# Editing an antibody against a terminase domain

How does a binder cover a greasy surface without stranding the polar groups around it? The site on this target, a terminase large subunit domain-containing protein from Gammaproteobacteria, mixes aromatic and aliphatic side chains with charged residues and backbone that needs hydrogen-bond partners. Our binder is an antibody Fv.

Target sequence: QANFLQMEKKFRAFVAGFGSGKTWVGCSSLCNKAWEFPKVPLGYFAPTYPQIRDIFFPTIEEVAFDWGLKTKVYETNKEVDIYYGRQYRTTIICRSMV

Starting design: VH: QVQLQESGPGLVKPSETLSLTCTVSGGSISSGYNFWGWIRQPPGKGLEWIGSIEGSGQTAYNPSLKSRVTISVDTSKNQFSLKMNSMTAADTAVYYCARYSYPYDEKDGRINSVGNDYWGQGTLVTVSS VL: QSALTQPPSVSGAPGQRVAISCTGSSATIGDGNEVHWYQQLPRTAPKLLIYGNSNRPSGVPDRFSGSQSGTSASLVITGLQPEDEADYFCQSEDDSLGAAVFGTGTKVTVL

Here is the predicted structure of the unmutated complex.
């Protein structure tokens, strides 16, 4: 959904490396943004898609649960939808550095 | 607008280390949606991605080359660099630096890749005794 | 090894249509990864021609078009012109390797 205010034009992207610990920090920040900016797309960047698939997807599911949020992972689309209960909050768009 | 230029030696002895630098002008290497890459092309052959780096120093490498490659960034000079150890004749190639970009597309609200939109001229590196 | 296969060459007379296939796999194009195309004129750097399967950057003529279906992509040149004689490469990501991959390359010859 294109509900971007001028402040929201500065869509945030996070870059995290495999095994760096930044995945947890990035996931917490994404969950915070999902609460703060409903229906504003979020970005998550990682060095490779295997790191997104094998580390980020499980981590965002775990961290989102701690925030009272639910996730739906779309592996082919490289996206994660975030929900509060049945209410859609936002989509995290995942991309690699390649 | 954005321009990339490779620099470094054109001749490397076998077993020694290649060191190349790419200087970026017309834009900041620290911009958040750009990934700065090295790509090589042996004479008369295809393109091979070596690896990429982003402004905070995070890297991704081709698994076939990862053990020999280090890519680094110097944001104060607006440059990024390639080091490749243990060079052999098979590594003789034109080496390109290039930008890979994910601009935010306001029309569809997504981050969409535009591919390698800027390339350097390339520099031939010959590995010879 | 390349995960993207292209025909080694295609040819056509001026004004004709040529098509270049880029055959991937379930780990590349078939895993939701977009395809970019590059034109490489003799002794020059590659130049972005098509991005995101089908989009033309500013300055690329509309006789160049791209498409994607299943595990494959295609670049079509209509109204072929002598200056289109070049090598053409597709590019995508291989999700099993975690690496960018280029196609094997196609030489277009204008007869």
């Amino acid at each position: 959904q294109a509900n971007f205010l001028q402040m929201e034009k500065k869509f945030r992207a996070f870059v995290a490396g495999f095994g760096s610990g930044k995945t947890w920090v990035g996931c917490s920040s994404l969950c915070n943004k999902a609460w703060e900016f409903p229906k504003v797309p979020l970005g998550y960047f990682a060095p490779t898609y295997p790191q997104i698939r094998d580390i980020f997807f499980p981590t965002i599911e775990e961290v989102a649960f701690d925030w009272g949020l639910k996730t739906k992972v779309y592996e082919t689309n490289k996206e994660v939808d975030i929900y509060y209960g049945r209410q859609y909050r936002t989509t995290i768009i995942c991309r690699s550095m390649v | 607008q954005v321009q990339l230029q490779e620099s470094g030696p054109g001749l490397v002895k076998p077993s020694e280390t290649l060191s190349l630098t790419c200087t970026v002008s017309g834009g900041s290497i620290s911009s958040g949606y750009n990934f700065w890459g090295w790509i090589r092309q042996p004479p008369g052959k295809g393109l091979e991605w070596i690896g990429s780096i982003e402004g905070s120093g995070q890297t991704a490498y081709n698994p076939s080359l990862k053990s020999r490659v280090t890519i680094s960034v110097d944001t104060s000079k607006n440059q990024f660099s390639l080091k490749m150890n243990s060079m052999t004749a098979a590594d003789t190639a034109v080496y390109y630096c290039a930008r890979y970009s994910y601009p935010y597309d306001e029309k569809d609200g997504r981050i969409n890749s535009v591919g390698n939109d800027y390339w350097g001229q390339g520099t031939l590196v010959t590995v010879s005794s | 090894q390349s995960a993207l296969t292209q025909p080694p060459s295609v040819s056509g007379a001026p004004g004709q249509r040529v098509a270049i296939s880029c055959t991937g796999s379930s780990a590349t194009i078939g895993d939701g990864n977009e395809v970019h195309w590059y034109q490489q004129l003799p002794r020059t750097a590659p130049k972005l021609l098509i991005y995101g399967n089908s989009n033309r950057p500013s300055g690329v003529p509309d006789r160049f078009s791209g498409s994607q279906s299943g595990t494959s992509a295609s670049l079509v040149i209509t109204g072929l012109q002598p200056e289109d004689e070049a090598d053409y490469f597709c590019q995508s990501e291989d999700d099993s390797l975690g690496a960018a991959v280029f196609g094997t390359g196609t030489k277009v010859t204008v007869l």

The structures and the changes in binding all come from computation, and none is measured. H: and L: mark the antibody's heavy and light chains, numbered sequentially along each chain, while unprefixed residues belong to the target. Each round is compared with the current lead, initially the starting design, and its edits carry forward only if the modelled interface improves.

## Round 1: H:E54D and L:A100I

Q: What happens with a shorter acid in CDR-H2 and a bulkier side chain in CDR-L3?

A: The modelled interface deteriorates sharply. In the current lead, H:E54 rests against M97 and L:A100 grazes V98. Aspartate may bring charge too near the methionine, or isoleucine may crowd the valine, but the variant cannot be placed reliably enough to tell.

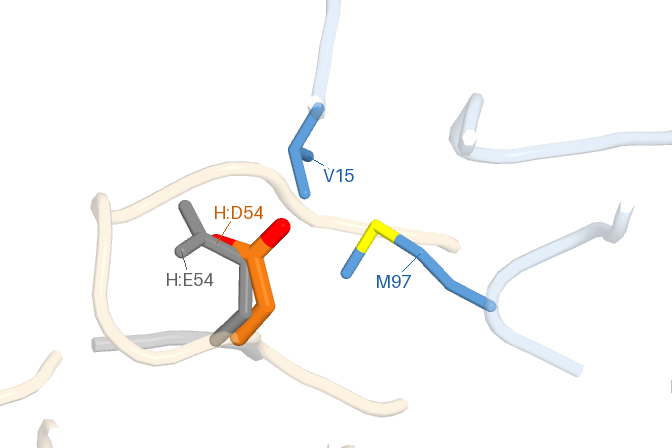
Overlay of H:E54D near V15 and M97, with the old side chain gray, the new one orange and target residues blue. Here and below, any dashes link polar atoms that lie close in one sampled model; only those that persist from model to model count as bonds in the text.

## Round 2: H:G109I, L:N33E and L:E93Q

Q: How does the design take added bulk in CDR-H3, a new acid in CDR-L1 and one acid fewer in CDR-L3?

A: Again the modelled interface deteriorates badly. L:E93 hydrogen-bonds to S96 and the Y49 backbone while touching V98, and glutamine would be a weaker acceptor. H:G109 only brushes P41 and I93, as L:N33 does K78. With no trustworthy pose, the cause stays open.

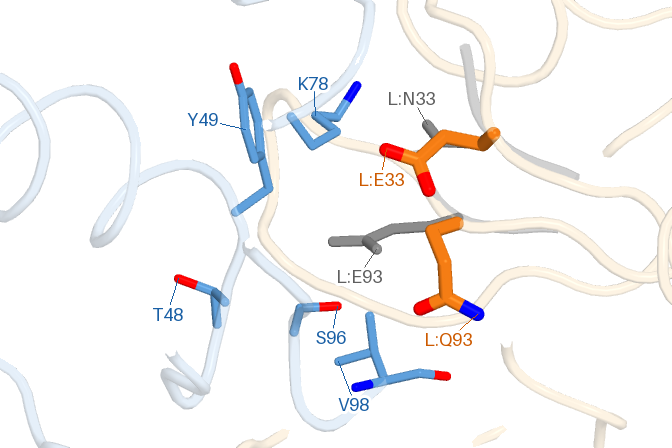
Overlay of L:E93Q and L:N33E beside Y49, K78, S96 and V98.

## Round 3: H:F35Y, H:Y104F and L:E93M

Q: What comes of adding a hydroxyl in CDR-H1, removing one in CDR-H3 and putting methionine in CDR-L3?

A: The modelled interface deteriorates. H:F35 lies against F45 and M97, nonpolar neighbours that may offer a hydroxyl little. H:Y104 contacts F11, and methionine cannot reproduce the hydrogen bonds of L:E93. The new binding geometry is too uncertain to separate these effects.

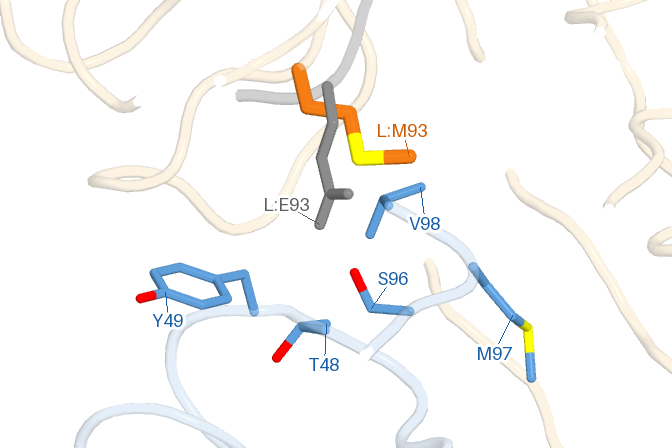
L:E93M with Y49, S96, M97 and V98.

## Round 4: H:Y33N and H:E106A

Q: What do smaller side chains do in CDR-H1 and CDR-H3?

A: There is a steep deterioration in the modelled interface. H:Y33 covers A13 and F45 in the current lead, whereas H:E106 hardly reaches K9. Losing the ring from a hydrophobic strand surface is the likelier cost, though no dependable pose emerges to confirm it.

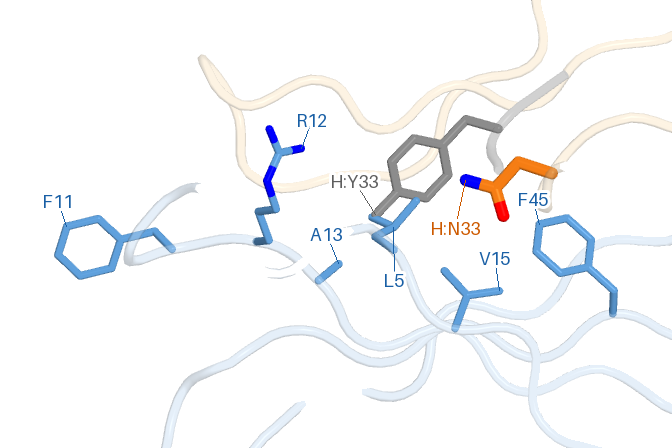
H:Y33N near A13, V15 and F45.

## Round 5: H:G32S and L:D31P

Q: How do serine in CDR-H1 and proline in CDR-L1 fare?

A: The modelled interface improves, and this variant becomes the current lead. L:D31 used its backbone to hydrogen-bond with K78. Now L:P31 leans on T76, while L:G32 bonds through its backbone to K78 and to the T76 backbone. L:E93 gains a salt bridge with K78, although H:I111 loses its backbone bond to R95.

Proline restricts the backbone and may hold the loop in a shape that suits this edge of the site. H:S32, like the glycine before it, makes no lasting contact, but an indirect contribution remains possible.

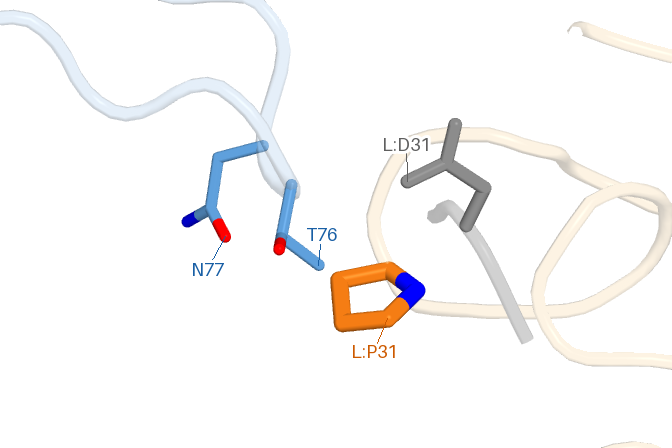
Overlay of L:D31P beside T76 and N77.

## Round 6: L:P31E and L:G32K

Q: What if these neighbouring CDR-L1 positions both become charged?

A: The modelled interface deteriorates heavily. The edits replace the proline against T76 and the glycine that bonds to T76 and K78. Both residues have unusual backbone preferences, so the loop may change shape, but the model finds no convincing placement.

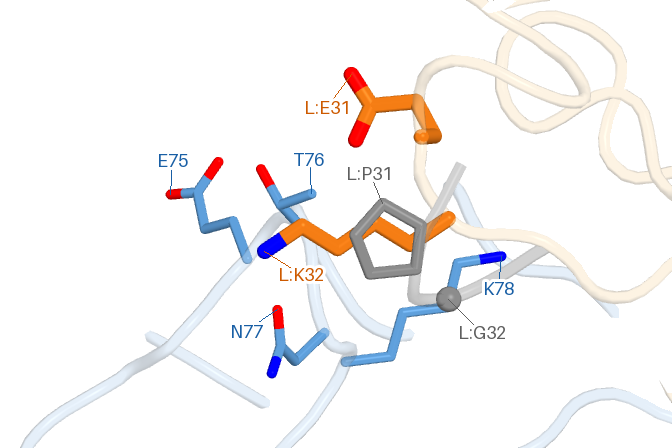
Overlay of L:P31E and L:G32K along T76, N77 and K78.

## Round 7: H:Q58G and L:N33I

Q: What follows from dropping a CDR-H2 side chain and making a CDR-L1 residue hydrophobic?

A: A large deterioration in the modelled interface follows, and the pose is unresolved. H:Q58 sits against F18 and M97, which glycine has no side chain to cover. Isoleucine may also be a poor neighbour for charged K78, which L:N33 lightly touches.

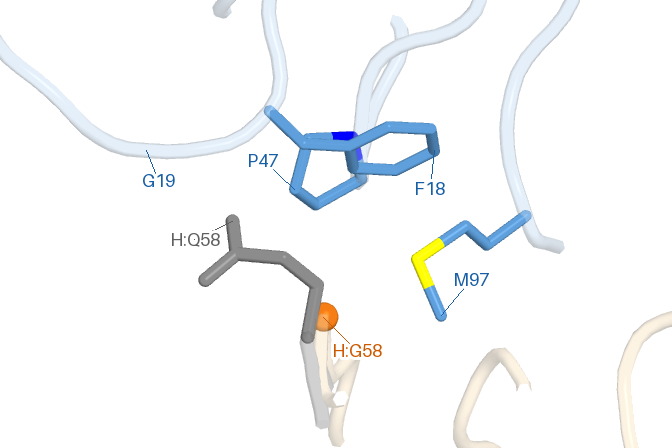
Overlay of H:Q58G near F18, P47 and M97.

## Round 8: H:Y100K and H:E106Y

Q: What happens when CDR-H3 gains a lysine at one position and a tyrosine at another?

A: The modelled interface improves, and both edits join the current lead. H:Y100 simply rested on V98. H:K100 keeps that contact and adds a hydrogen bond to the V98 backbone. Lysine plausibly suits this spot because it combines a nonpolar stem with a donor at its tip. Position H:106 has no steady partner before or after, so its share is unknown.

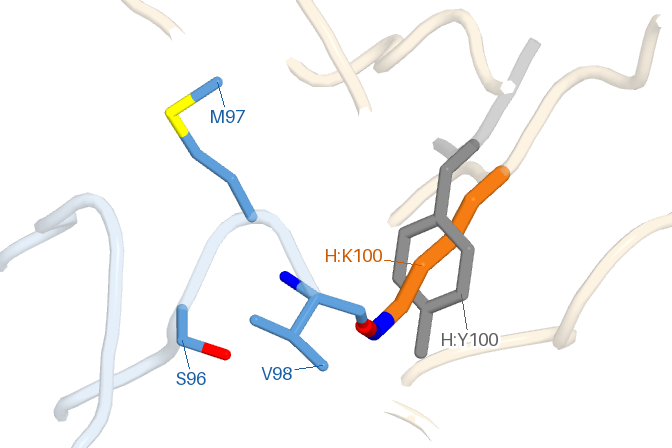
H:Y100K with S96, M97 and V98.

## Round 9: H:Q58H, H:A60I and L:G32R

Q: How does the design respond to a ring and a branched side chain in CDR-H2, plus arginine in CDR-L1?

A: The modelled interface deteriorates severely. H:Q58 contacts F18, little H:A60 fits against P47, and L:G32 holds its backbone close to T76 and K78. Crowding is plausible at any of them, and arginine could repel K78, but there is no reliable structure to inspect.

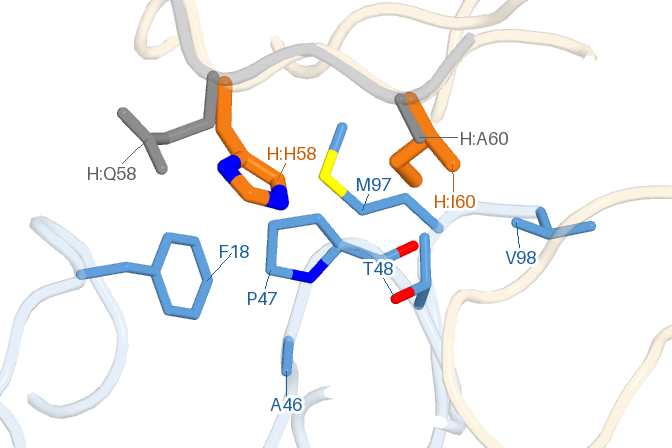
Overlay of H:Q58H and H:A60I near F18, P47 and M97.

## Round 10: H:K100R and H:Y104F

Q: What do two conservative edits in CDR-H3 change?

A: They make the modelled interface deteriorate sharply. H:R100 touches V98 and bonds to its backbone just as lysine does, and neither ring at H:104 has a persistent contact. Yet the antibody shifts: H:Y33 leaves F45, and H:R110 loses both I93 and its salt bridge with E79. The local contacts do not explain the movement.

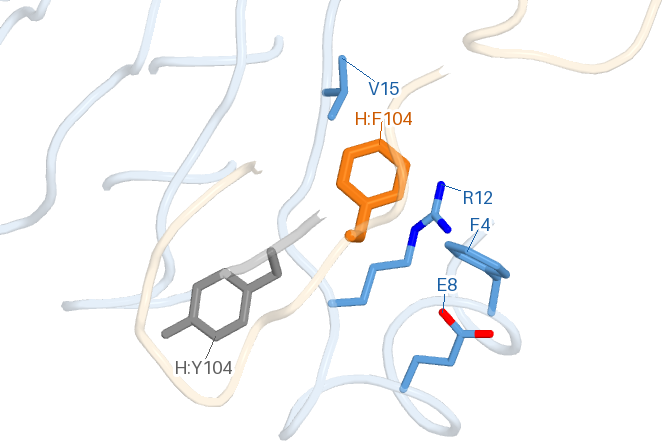
H:Y104F with F4, E8, R12 and V15.

## Round 11: H:P103I and L:E93P

Q: What if CDR-H3 loses a proline and CDR-L3 gains one?

A: The modelled interface is about unchanged, so the current lead stays. L:P93 gives up the glutamate's salt bridge with K78 and hydrogen bond to S96, and only skims V98. H:103 has no regular partner either way. Elsewhere, L:N33 bonds to K78 as L:G32 lets go, and H:I111 meets I93. These gains may offset the losses, and the acid at L:93 appears replaceable in this setting.

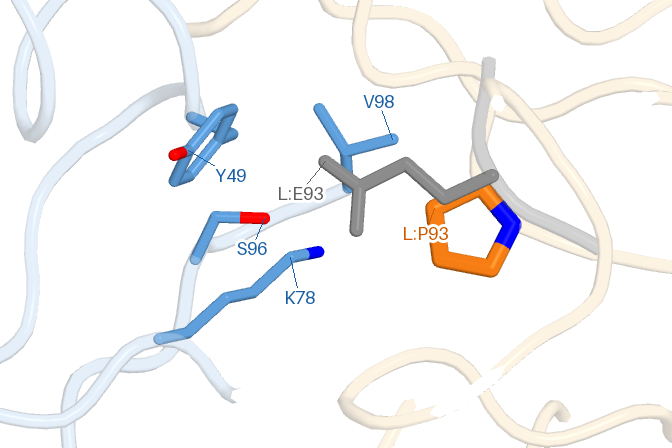
L:E93P beside Y49, K78, S96 and V98.

## Round 12: H:Y33R and L:G98R

Q: What is the effect of arginines in CDR-H1 and CDR-L3?

A: The modelled interface deteriorates greatly. H:R33 trades the tyrosine's contact with F45 for salt bridges to E79 and D81. L:R98 hydrogen-bonds to Y74 and Y83, whereas the glycine lay lightly by T48, P50 and V98. The antibody moves, parting H:Q58 from F18 and H:R110 from I93. Neither the new polar bonds nor relief from the like-charge pairing of H:R110 and R95 seems to repay the lost packing.

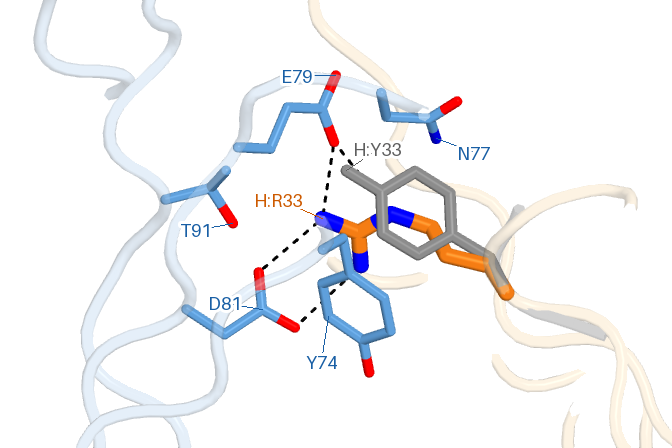
Overlay of H:Y33R near Y74, N77, E79 and D81.

## Round 13: H:E54N, H:Y102A and H:R110K

Q: How does an amide in CDR-H2 combine with two smaller side chains in CDR-H3?

A: The modelled interface holds roughly level, and the edits are set aside. Alanine loses the contacts of H:Y102 with F45 and R95 and its bond to the S96 backbone. H:K110 lacks the E79 salt bridge and scarcely meets I93, H:N54 loosens on M97, and H:Y33 leaves F45. Neighbours seem to compensate: H:K100 bonds to the S96 backbone, H:P103 covers F45, and H:I111 reaches A13.

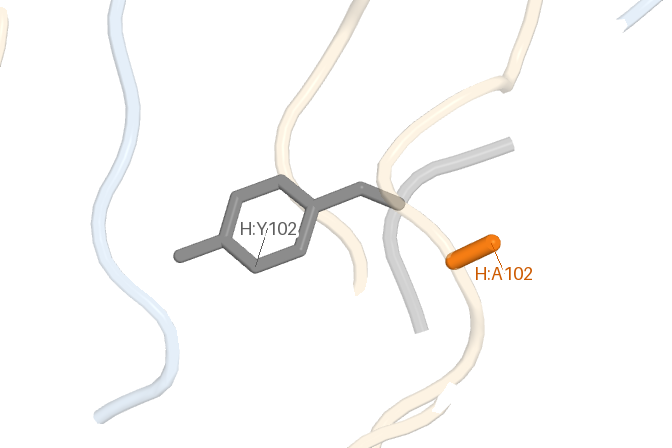
Overlay of H:Y102A, with no target residue close enough to draw.

## Round 14: H:Y102V and L:G32D

Q: What about valine in CDR-H3 with aspartate in CDR-L1?

A: The modelled interface deteriorates by a wide margin, leaving no credible pose. Valine cannot make the tyrosine's bond to S96, but neither could alanine in round 13. That casts some suspicion on replacing L:G32, whose backbone engages T76 and K78, though valine's branching could also matter.

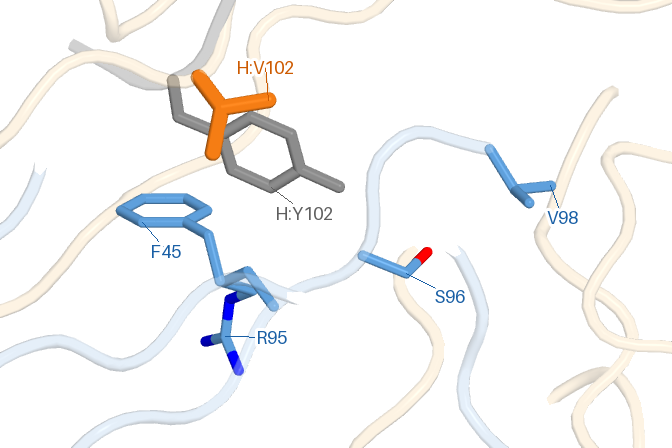
Overlay of H:Y102V with F45, R95, S96 and V98.

## Round 15: H:T59M and L:G98T

Q: What do larger side chains do at the fringes of CDR-H2 and CDR-L3?

A: Here the modelled interface deteriorates steeply. H:T59 just reaches P47 and M97, and L:G98 brushes T48, P50 and V98. A light contact need not mean spare room, and the glycine may support a turn. Both ideas are tentative because the variant's position is uncertain.

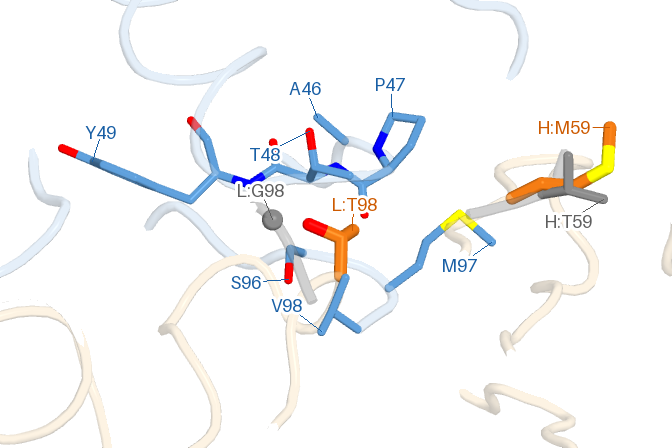
Overlay of L:G98T and H:T59M near P47, T48, M97 and V98.

## Round 16: H:E54N, H:P103I and H:Y106A

Q: How does asparagine in CDR-H2 fare alongside isoleucine and alanine in CDR-H3?

A: The modelled interface improves, making this the current lead. H:A106 settles against F11, where tyrosine had no stable contact, and H:I103 now grazes M7. H:N54 exchanges firmer contact with M97 for a light touch on M97 and F18. H:S32 and H:Y33 close onto F18, and H:S52 bonds to the M97 backbone.

The smaller alanine may let the loop approach the target. H:E54N and H:P103I each appeared in a neutral round, but with other partners, so no single edit can claim the gain.

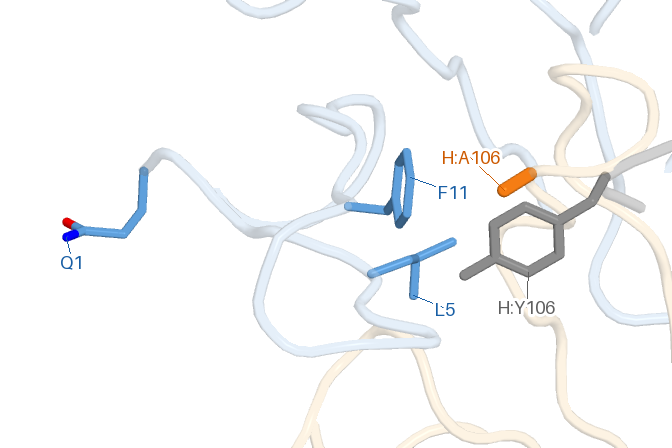
H:Y106A with Q1, L5 and F11.

## Round 17: H:Y102V and L:G32D

Q: What does this CDR-H3 and CDR-L1 pair do on the updated current lead?

A: Once more the modelled interface deteriorates sharply. H:V102 keeps F45 but loses R95 and the S96 bond. L:D32 lies against N77, without the glycine's backbone bonds to T76 and K78. H:S32, H:Y33 and H:F35 all lose F18. H:K100 gains contacts with M97 and the S96 backbone, and L:E93 bonds to the Y49 backbone, but these evidently fall short.

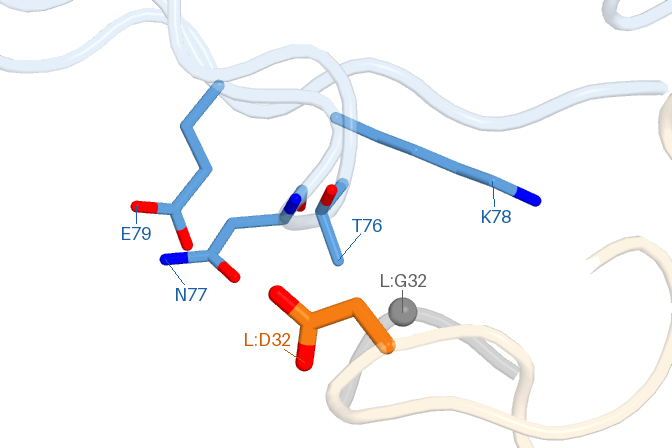
L:G32D beside T76, N77, K78 and E79.

## What the predictions favor

The best design comes from round 16, with a confidently modelled interface that is far better than the starting one. Its net edits are H:G32S, H:E54N, H:Y100K, H:P103I, H:E106A and L:D31P.

Final design: VH: QVQLQESGPGLVKPSETLSLTCTVSGGSISSSYNFWGWIRQPPGKGLEWIGSINGSGQTAYNPSLKSRVTISVDTSKNQFSLKMNSMTAADTAVYYCARKSYIYDAKDGRINSVGNDYWGQGTLVTVSS VL: QSALTQPPSVSGAPGQRVAISCTGSSATIGPGNEVHWYQQLPRTAPKLLIYGNSNRPSGVPDRFSGSQSGTSASLVITGLQPEDEADYFCQSEDDSLGAAVFGTGTKVTVL

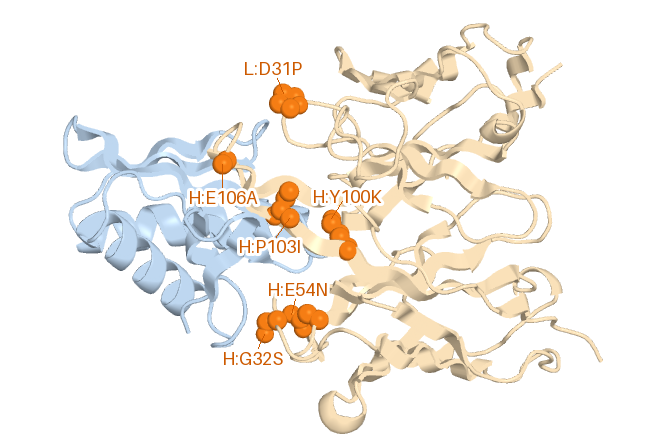
The final complex, with the target pale blue, the binder pale orange and side chains that differ from the start as orange spheres.

The predictions favor aromatic cover for the hydrophobic face, with H:Y33 and H:F35 on F18 and F45. H:Y104 and a small H:A106 meet F11, H:I111 covers A13 and I93, and H:A60 fits against P47 and M97.

The S96 to V98 stretch calls for packing combined with backbone hydrogen bonds, supplied by H:K100, H:Y102 and H:S52, with H:W49 against V98. At T76 and K78, the model prefers the proline and glycine pair L:P31 and L:G32, with L:D95 countering the lysine's charge. H:Y102, L:E93 and H:R110, the partner of E79, all make contacts, yet each can be replaced at little predicted cost in some combination.

The predictions argue against replacing L:G32 with a charged residue, removing the ring at H:33, enlarging L:G98, or chasing salt bridges that shift the antibody off its hydrophobic contacts. Every round combines edits, so these are patterns to test one position at a time.